Student: The target is the transposase IS30-like HTH domain-containing protein from the Bacillus cereus group.

Target sequence: MSYKIQKSQPFTISDLRKLEKKEKQTSRQRRITAVRMVMEGYTMVDVAAILGMHRQSVASYSKKVQRT

Starting antibody Fv, numbered sequentially along each chain: VH: EVQLVESGGGLVQPGGSLRLSCEASEITISDYLMNWVRQAPGKGLEWVSIIFPSGSTNYADSVKGRFTISRDNSKNTMYLQMNSLRAEDTAVYYCARFNGYNGFDFWGQGTLVTVSS VL: QSVLTQPPSVSAAPGQKVTISCSGSSSNIGINPVSWYQQLPGTAPKLLIYDNSDRASGIPDRFSGSKSGTSATLGITGLQTGDEADYYCGTYDDSSRRVVFGGGTKLTVL

Co-folded model of the target and the binder:
């Protein structure tokens, strides 16, 4: 089963929640979770504190997902 | 070494007010999820309130509208203003840092609040 | 009711093993790391396990943690009378934007 989503559509919050649940590698899961939280309106500084990651990493992950 | 020191507990009548303080050393509290956690006599831990690095706050339903969490970053101190106190607010109140993967890695000693007529 | 579910008590003889379960949901344990806390009588809680399975500094390897799906488990082997305490699980809950705890488990060493 492929997790690919067509490039013509940006990821939704629902898409990211599904990916979070299926991802087994902890660092990849936290990256997906970080982006989903930012999309839900958390500030990047709060997401970094909740997940124990650098704020710059949260910003970088968010930019990748928002590219359409 | 990181230390969190609570103060401001005491005996108060129902409907009264208290302000708790948590002074931190060795950490900058605005970098972390800072929390109040309470424990009524003989009961389990109950999360009360959080202040995020952004300054956003959240509260347990049992205290919403009565309690206000705040901080003064220049004093590296977190506060809990408790108004309209009730008997069920009687507890030891802990200041605790929530630090991502580390959970609540530092706790204060607690300060006792007794609400009794 | 606590958001995370723990058994109210467990017991075993010295030298034996116990496990303490912690059941949550996809908005908390399912996506966020679980921590475990020991509270000895008359003391503040102390971190035992963080990031699901990592021991805090000074915690012996007879304490272990794991997570599967929306549940977490604390394991204690080689039980000692000094292990009598209350044990709590905790994590961040994304849907309510707050920290959540289990109701606590009293461990008795008989």
């Amino acid at each position: 089963m492929s997790y690919k989503i067509q490039k013509s559509q940006p990821f939704t919050i629902s898409d990211l929640r599904k990916l979070e649940k299926k991802e087994k590698q902890t660092s990849r899961q936290r990256r997906i979770t970080a982006v989903r939280m930012v999309m839900e309106g958390y500030t990047m500084v709060d997401v970094a504190a909740i997940l124990g990651m650098h704020r710059q990493s949260v910003a970088s992950y968010s930019k990748k997902v928002q590219r359409t | 070494e990181v230390q969190l020191v609570e103060s401001g507990g005491g005996l108060v009548q129902p409907g009264g007010s208290l302000r708790l303080s948590c002074e931190a050393s060795e950490i900058t509290i605005s970098d972390y999820l800072m929390n109040w956690v309470r424990q009524a006599p003989g009961k389990g831990l109950e999360w009360v309130s959080i202040i995020f690095p952004s300054g956003s706050t959240n509260y347990a339903d049992s205290v919403k509208g009565r309690f206000t969490i705040s901080r003064d970053n220049s004093k590296n101190t977190m506060y809990l203003q408790m108004n309209s106190l009730r008997a069920e607010d009687t507890a030891v109140y802990y200041c605790a840092r929530f630090n991502g993967y580390n959970g609540f890695d530092f706790w204060g000693q607690g300060t006792l609040v007794t609400v009794s007529s | 009711q606590s958001v995370l579910t723990q058994p109210p008590s467990v017991s075993a003889a010295p030298g034996q093993k116990v496990t303490i379960s912690c059941s949550g949901s996809s908005s908390n344990i399912g996506i966020n790391p679980v921590s475990w806390y020991q509270q000895l009588p008359g003391t503040a809680p102390k971190l035992l396990i963080y990031d699901n399975s990592d021991r805090a500094s000074g915690i012996p390897d007879r304490f272990s943690g794991s997570k599967s799906g929306t549940s977490a488990t604390l394991g204690i082997t080689g039980l000692q009378t000094g292990d009598e305490a209350d044990y709590y699980c905790g994590t961040y809950d994304d849907s309510s934007r707050r920290v959540v705890f289990g109701g606590g488990t009293k461990l008795t060493v008989l």

Tutor: Every structure and outcome here is predicted rather than measured.

Student: What do heavy-chain T57I and G100L do alongside light-chain N32E?

Tutor: Heavy-chain T57 has no stable contact, heavy-chain G100 shares a backbone hydrogen bond with target A49, and light-chain N32 grazes target L51. The modelled interface improves, making this the running best. Heavy-chain L100 bonds to target I50's backbone and packs against I50 and L51, light-chain E32 forms a salt bridge with target R36, and heavy-chain I57 stays unengaged. Hydrophobic burial and charge pairing may both help.

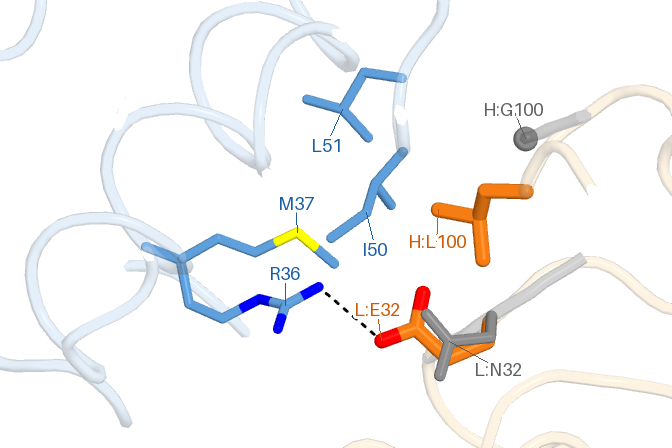
Heavy-chain G100L and light-chain N32E are overlaid near target R36, I50 and L51, with old side chains gray, new ones orange and target residues blue. Only one of the repeated predictions is pictured each time, with dashes for its possible hydrogen bonds; only those that persist from model to model count as bonds in the text.

Student: What about heavy-chain L33F, P53N and S54T?

Tutor: The leucine rests against target A49 and I50, the proline touches A49, and the serine hydrogen-bonds to target D46. The predicted effect is strongly negative. No reliable pose emerges, so crowding by the larger side chains is only a guess.

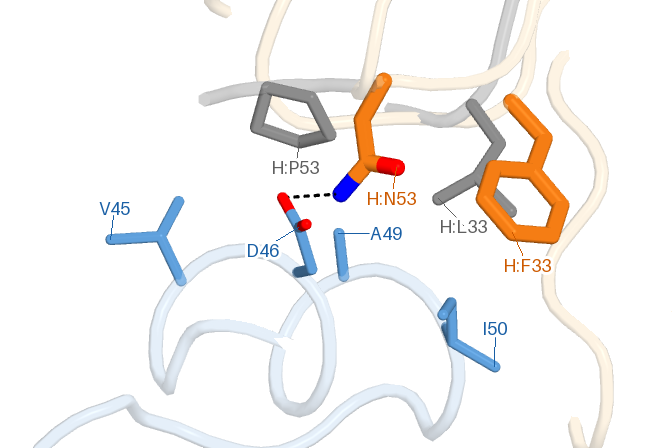
Heavy-chain L33F and P53N appear beside target D46, A49 and I50.

Student: And light-chain R97Y?

Tutor: The arginine hydrogen-bonds to target E40's backbone and lies against target Y42. The modelled interface deteriorates sharply. Tyrosine still touches that ring, but the bond disappears, as does light-chain Y92's packing there. Arginine's long polar reach probably matters.

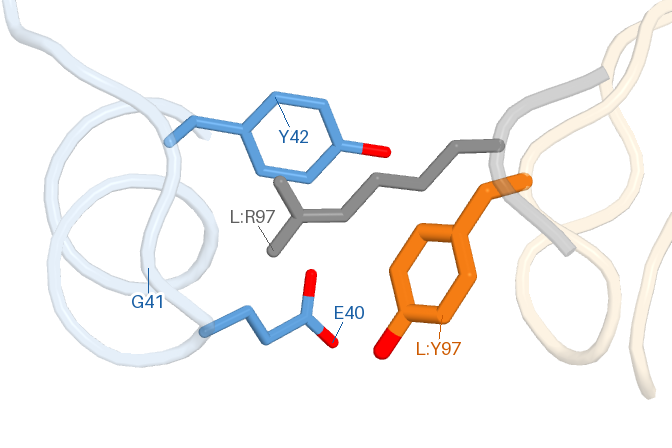
Light-chain R97Y is shown with target E40, G41 and Y42.

Student: How does the mutant with heavy-chain S54H and L100W fare?

Tutor: The serine bonds to target D46, while the leucine covers target I50 and L51. Here the predicted effect is very negative. The pose is uncertain; perhaps the rings are too bulky for these close approaches.

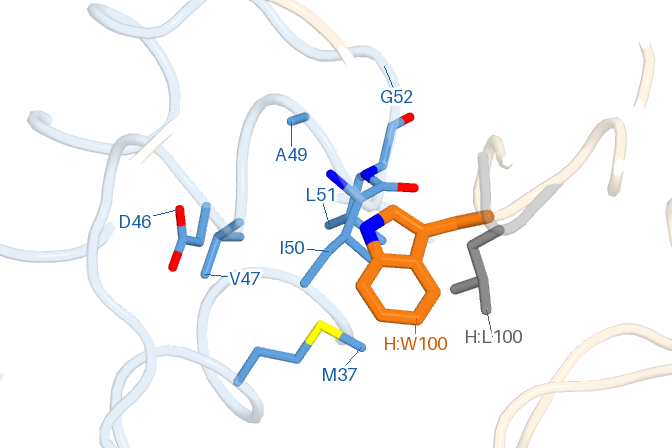
Heavy-chain L100W is overlaid on the earlier pose near target A49, I50 and L51.

Student: Suppose heavy-chain L100I accompanies light-chain E32N and D94S?

Tutor: The leucine holds target I50 and L51, and the glutamate pairs with target R36. The aspartate pairs with target R17 and R36 and bonds to target Y42. The modelled interface deteriorates. Isoleucine retains only packing against target I50, asparagine finds no lasting partner, and serine just brushes target Y42. Light-chain contacts elsewhere with target R17 and R30 also vanish. Removing acids opposite arginines is plausibly costly, though the lost backbone bond could contribute.

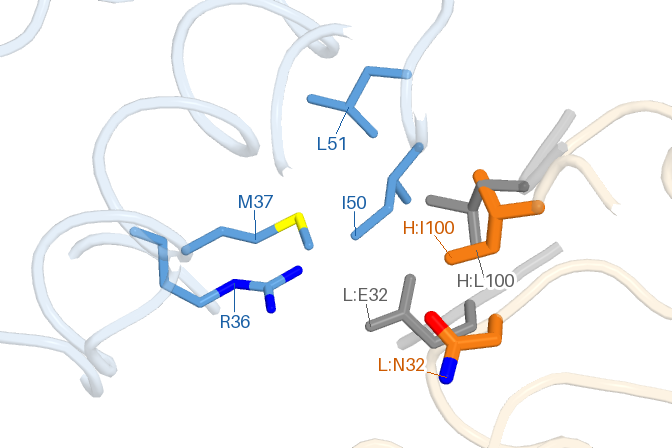
Heavy-chain L100I and light-chain E32N appear with target R36, I50 and L51.

Student: What happens with light-chain Y92F and D94Y?

Tutor: Both original residues hydrogen-bond to target Y42, and the aspartate bridges target R17 and R36. A large negative effect is predicted. Phenylalanine only packs against target Y42. The new tyrosine bonds to target R17 and, through its backbone, Y42, but these neutral contacts apparently cannot replace the lost salt bridges and hydroxyl.

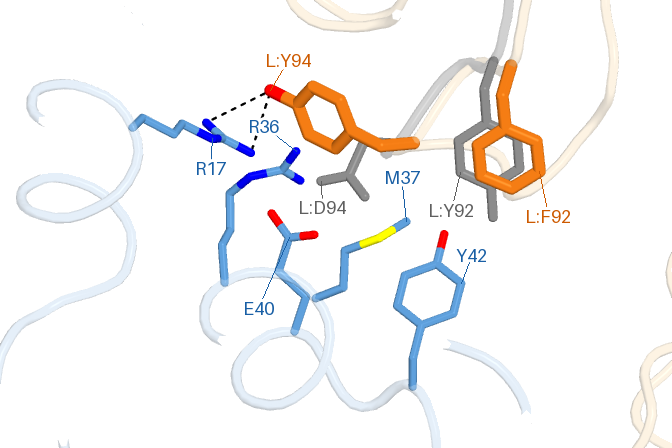
Light-chain Y92F and D94Y are drawn with target R17, R36 and Y42.

Student: And heavy-chain F52G?

Tutor: This CDR-H2 ring lies against target D46 and I50. Without it, the modelled interface deteriorates severely. No dependable pose remains, suggesting that the ring provides important support or that glycine loosens the loop.

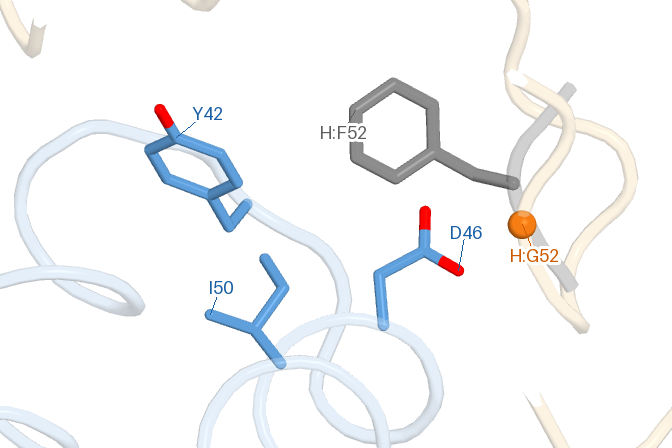
Heavy-chain F52G is shown beside target Y42, D46 and I50.

Student: What does light-chain D51E do?

Tutor: The aspartate, in CDR-L2, forms a salt bridge with target R30. The predicted effect is about neutral, and the running best keeps aspartate. Glutamate makes the same bridge, so either length seems acceptable.

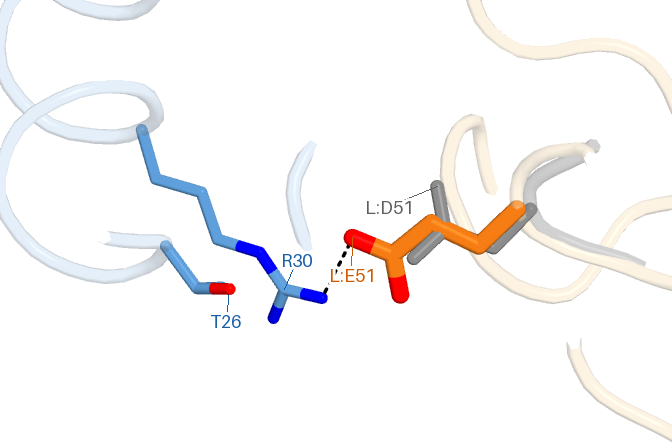
Light-chain D51E appears with target T26 and R30.

Student: How about heavy-chain L33V with light-chain I31A?

Tutor: The leucine touches target A49 and I50, the isoleucine target R17 and E20. The predicted effect is positive, and both substitutions enter the running best. Valine keeps leucine's partners, while alanine's backbone bonds to target R17. Heavy-chain F52, P53 and F98 gain packing against target Y42, D46 and I50, respectively, although light-chain Y92 loses its packing against Y42. Light-chain E32 now pairs with target R17 instead of R36. Smaller side chains may let the surfaces settle closer.

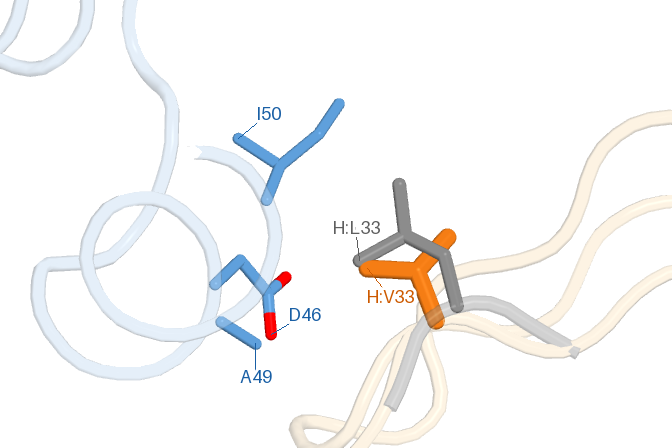
Heavy-chain L33V is drawn beside target D46, A49 and I50.

Student: What follows from heavy-chain V33W with light-chain A31W and E32H?

Tutor: The valine sits against target A49 and I50; the alanine and glutamate engage target R17. The modelled interface deteriorates greatly. The mutant cannot be placed reliably, but added bulk and a lost negative charge are plausible causes.

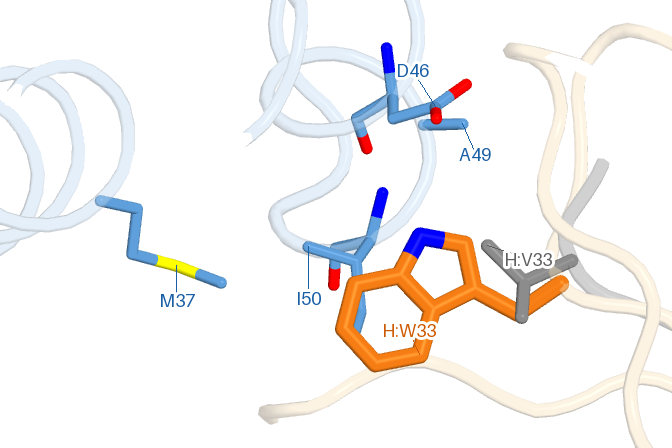
Heavy-chain V33W is overlaid on the earlier pose near target M37, A49 and I50.

Student: And heavy-chain F52I with P53V?

Tutor: The phenylalanine contacts target Y42, D46 and I50, the proline target V45, D46 and A49. This pair has a strongly negative predicted effect. With no trustworthy pose, we can only suspect that a flat ring and a rigid proline fit this target helix better than branched side chains.

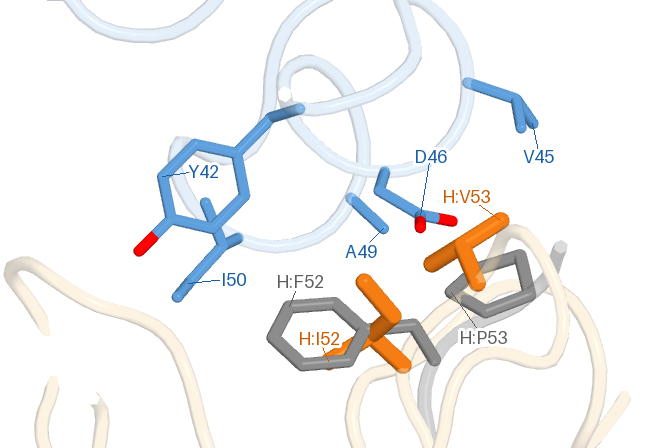
Heavy-chain F52I and P53V are overlaid on the earlier pose near target Y42, D46 and I50.

Student: What about light-chain Y92M and R97L?

Tutor: The tyrosine bonds to target Y42 and touches target I50; the arginine engages target E40 and Y42. The modelled interface deteriorates badly. Methionine makes no persistent contact, and leucine merely packs against target Y42. Heavy-chain F52 and F98 lose some packing, and light-chain D94 releases target R36. The two polar groups may help position the wider interface.

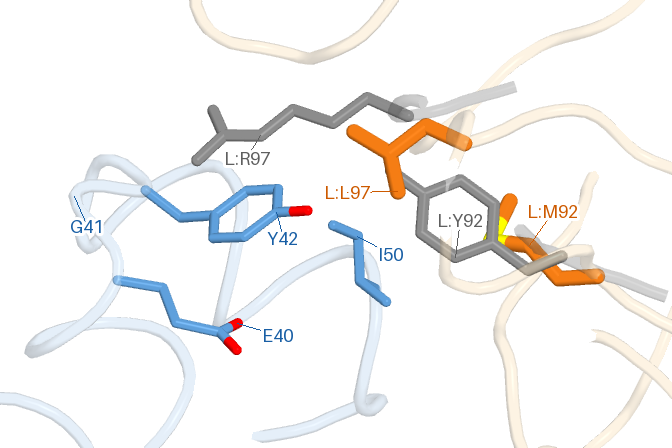
Light-chain Y92M and R97L appear with target E40, Y42 and I50.

Student: How do heavy-chain F52W, L100S and Y101W fare?

Tutor: The phenylalanine and leucine both contact target I50, while the tyrosine lies against target R30 and L51 and bonds to target T33. The predicted effect is heavily negative. The new contacts are unresolved; serine probably sacrifices hydrophobic cover, and the tryptophans may not fit.

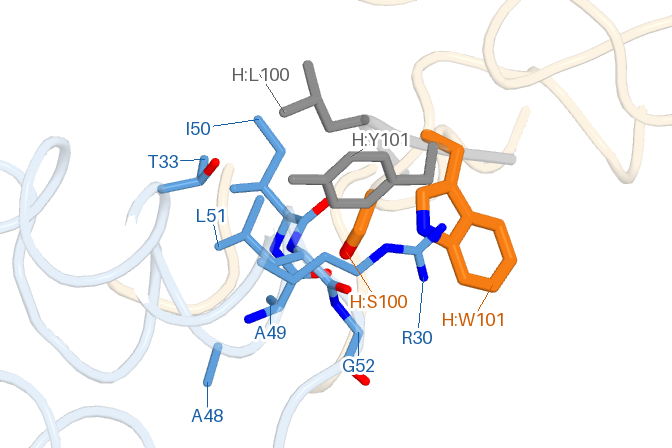
Heavy-chain L100S and Y101W are overlaid on the earlier pose near target R30, T33, I50 and L51.

Student: And heavy-chain S54D and Y101D with light-chain Y92W?

Tutor: The original residues hydrogen-bond to target D46, T33 and Y42, respectively. The modelled interface deteriorates steeply, leaving no credible pose. Repulsion from target D46 and disrupted aromatic packing are both possible explanations.

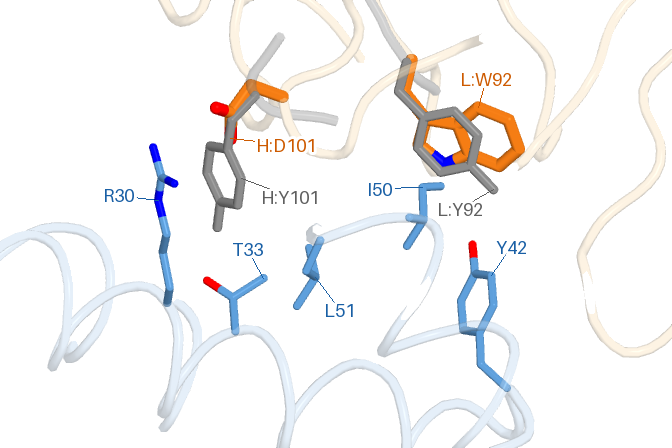
Heavy-chain Y101D and light-chain Y92W are overlaid on the earlier pose near target R30, T33 and Y42.

Student: What do light-chain E32Y and Y92F do?

Tutor: The glutamate pairs with target R17, and the existing tyrosine contacts target Y42 and I50. The predicted effect is negative. The new tyrosine hydrogen-bonds to target R36, while phenylalanine retains only the packing against I50. Bonds elsewhere to target R17, R30 and T33 disappear. One new hydrogen bond seemingly cannot offset these losses.

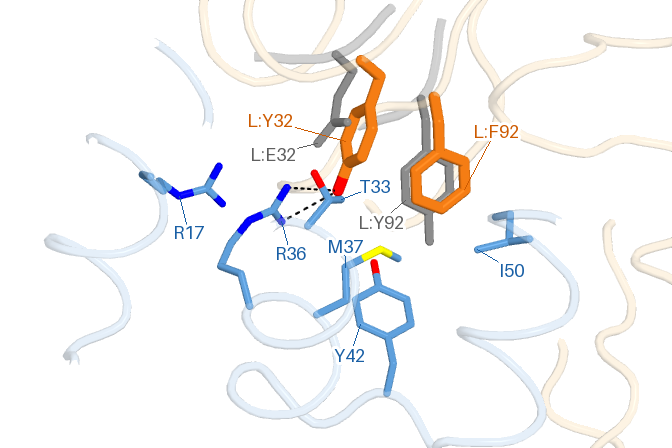
Light-chain E32Y and Y92F are shown with target R17, R36, Y42 and I50.

Student: And heavy-chain N99R?

Tutor: This CDR-H3 asparagine only skims target A49 through G52. The modelled interface improves, giving a new running best. Arginine packs against target I50 as heavy-chain L100 gives up that packing. Heavy-chain Y101 gains packing against target Q29 and T33, and light-chain G30's backbone bonds to target K21. The arginine makes no salt bridge with the target, so its long hydrocarbon stem may matter more than its charge.

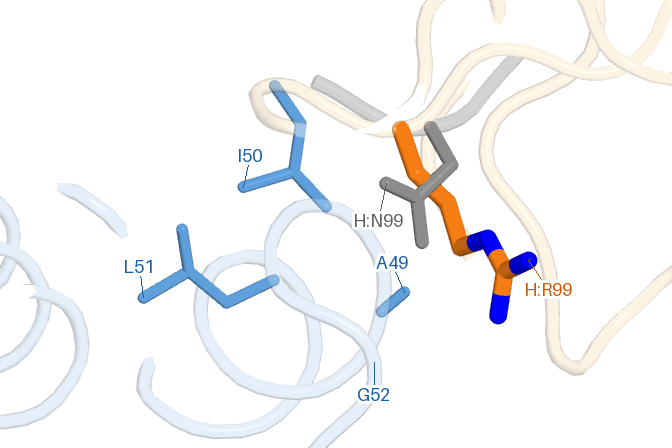
Heavy-chain N99R appears beside target A49, I50, L51 and G52.

Student: Which design is best overall?

Tutor: That mutant, carrying heavy-chain L33V, T57I, N99R and G100L with light-chain I31A and N32E. Its modelled interface improves greatly over the start and is predicted with confidence.

Final sequence: VH: EVQLVESGGGLVQPGGSLRLSCEASEITISDYVMNWVRQAPGKGLEWVSIIFPSGSINYADSVKGRFTISRDNSKNTMYLQMNSLRAEDTAVYYCARFRLYNGFDFWGQGTLVTVSS VL: QSVLTQPPSVSAAPGQKVTISCSGSSSNIGAEPVSWYQQLPGTAPKLLIYDNSDRASGIPDRFSGSKSGTSATLGITGLQTGDEADYYCGTYDDSSRRVVFGGGTKLTVL

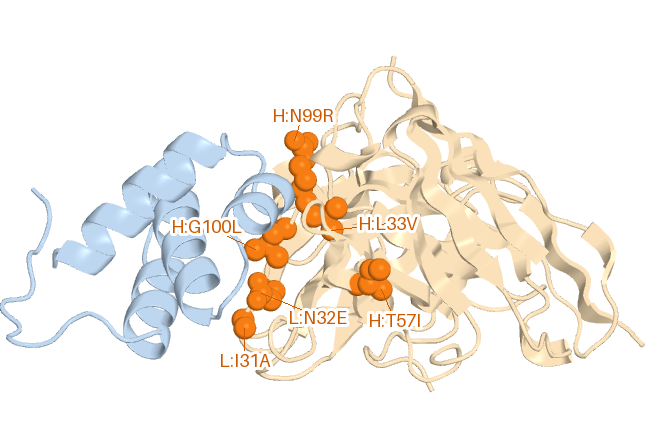
The whole complex shows the target in pale blue, the binder in pale orange and side chains differing from the start as orange spheres.

Student: What does this target want from a binder?

Tutor: The predictions favor nonpolar packing around target A49, I50 and L51: compact valine at heavy-chain 33, the rings of heavy-chain F52, P53 and Y101, and the aliphatic parts of heavy-chain R99 and L100. They favor hydroxyls at heavy-chain S54 and light-chain Y92, facing target D46 and Y42, and acids at light-chain 32 and 94 near target R17 and R36. They also prefer a small residue at light-chain 31 and arginine at light-chain 97.

They disfavor stripping those polar groups, removing the heavy-chain F52 ring, or putting bulky aromatics at heavy-chain 33 and 100. Most substitutions come in groups, so the clearest individual preferences are for heavy-chain F52 and R99 and light-chain R97.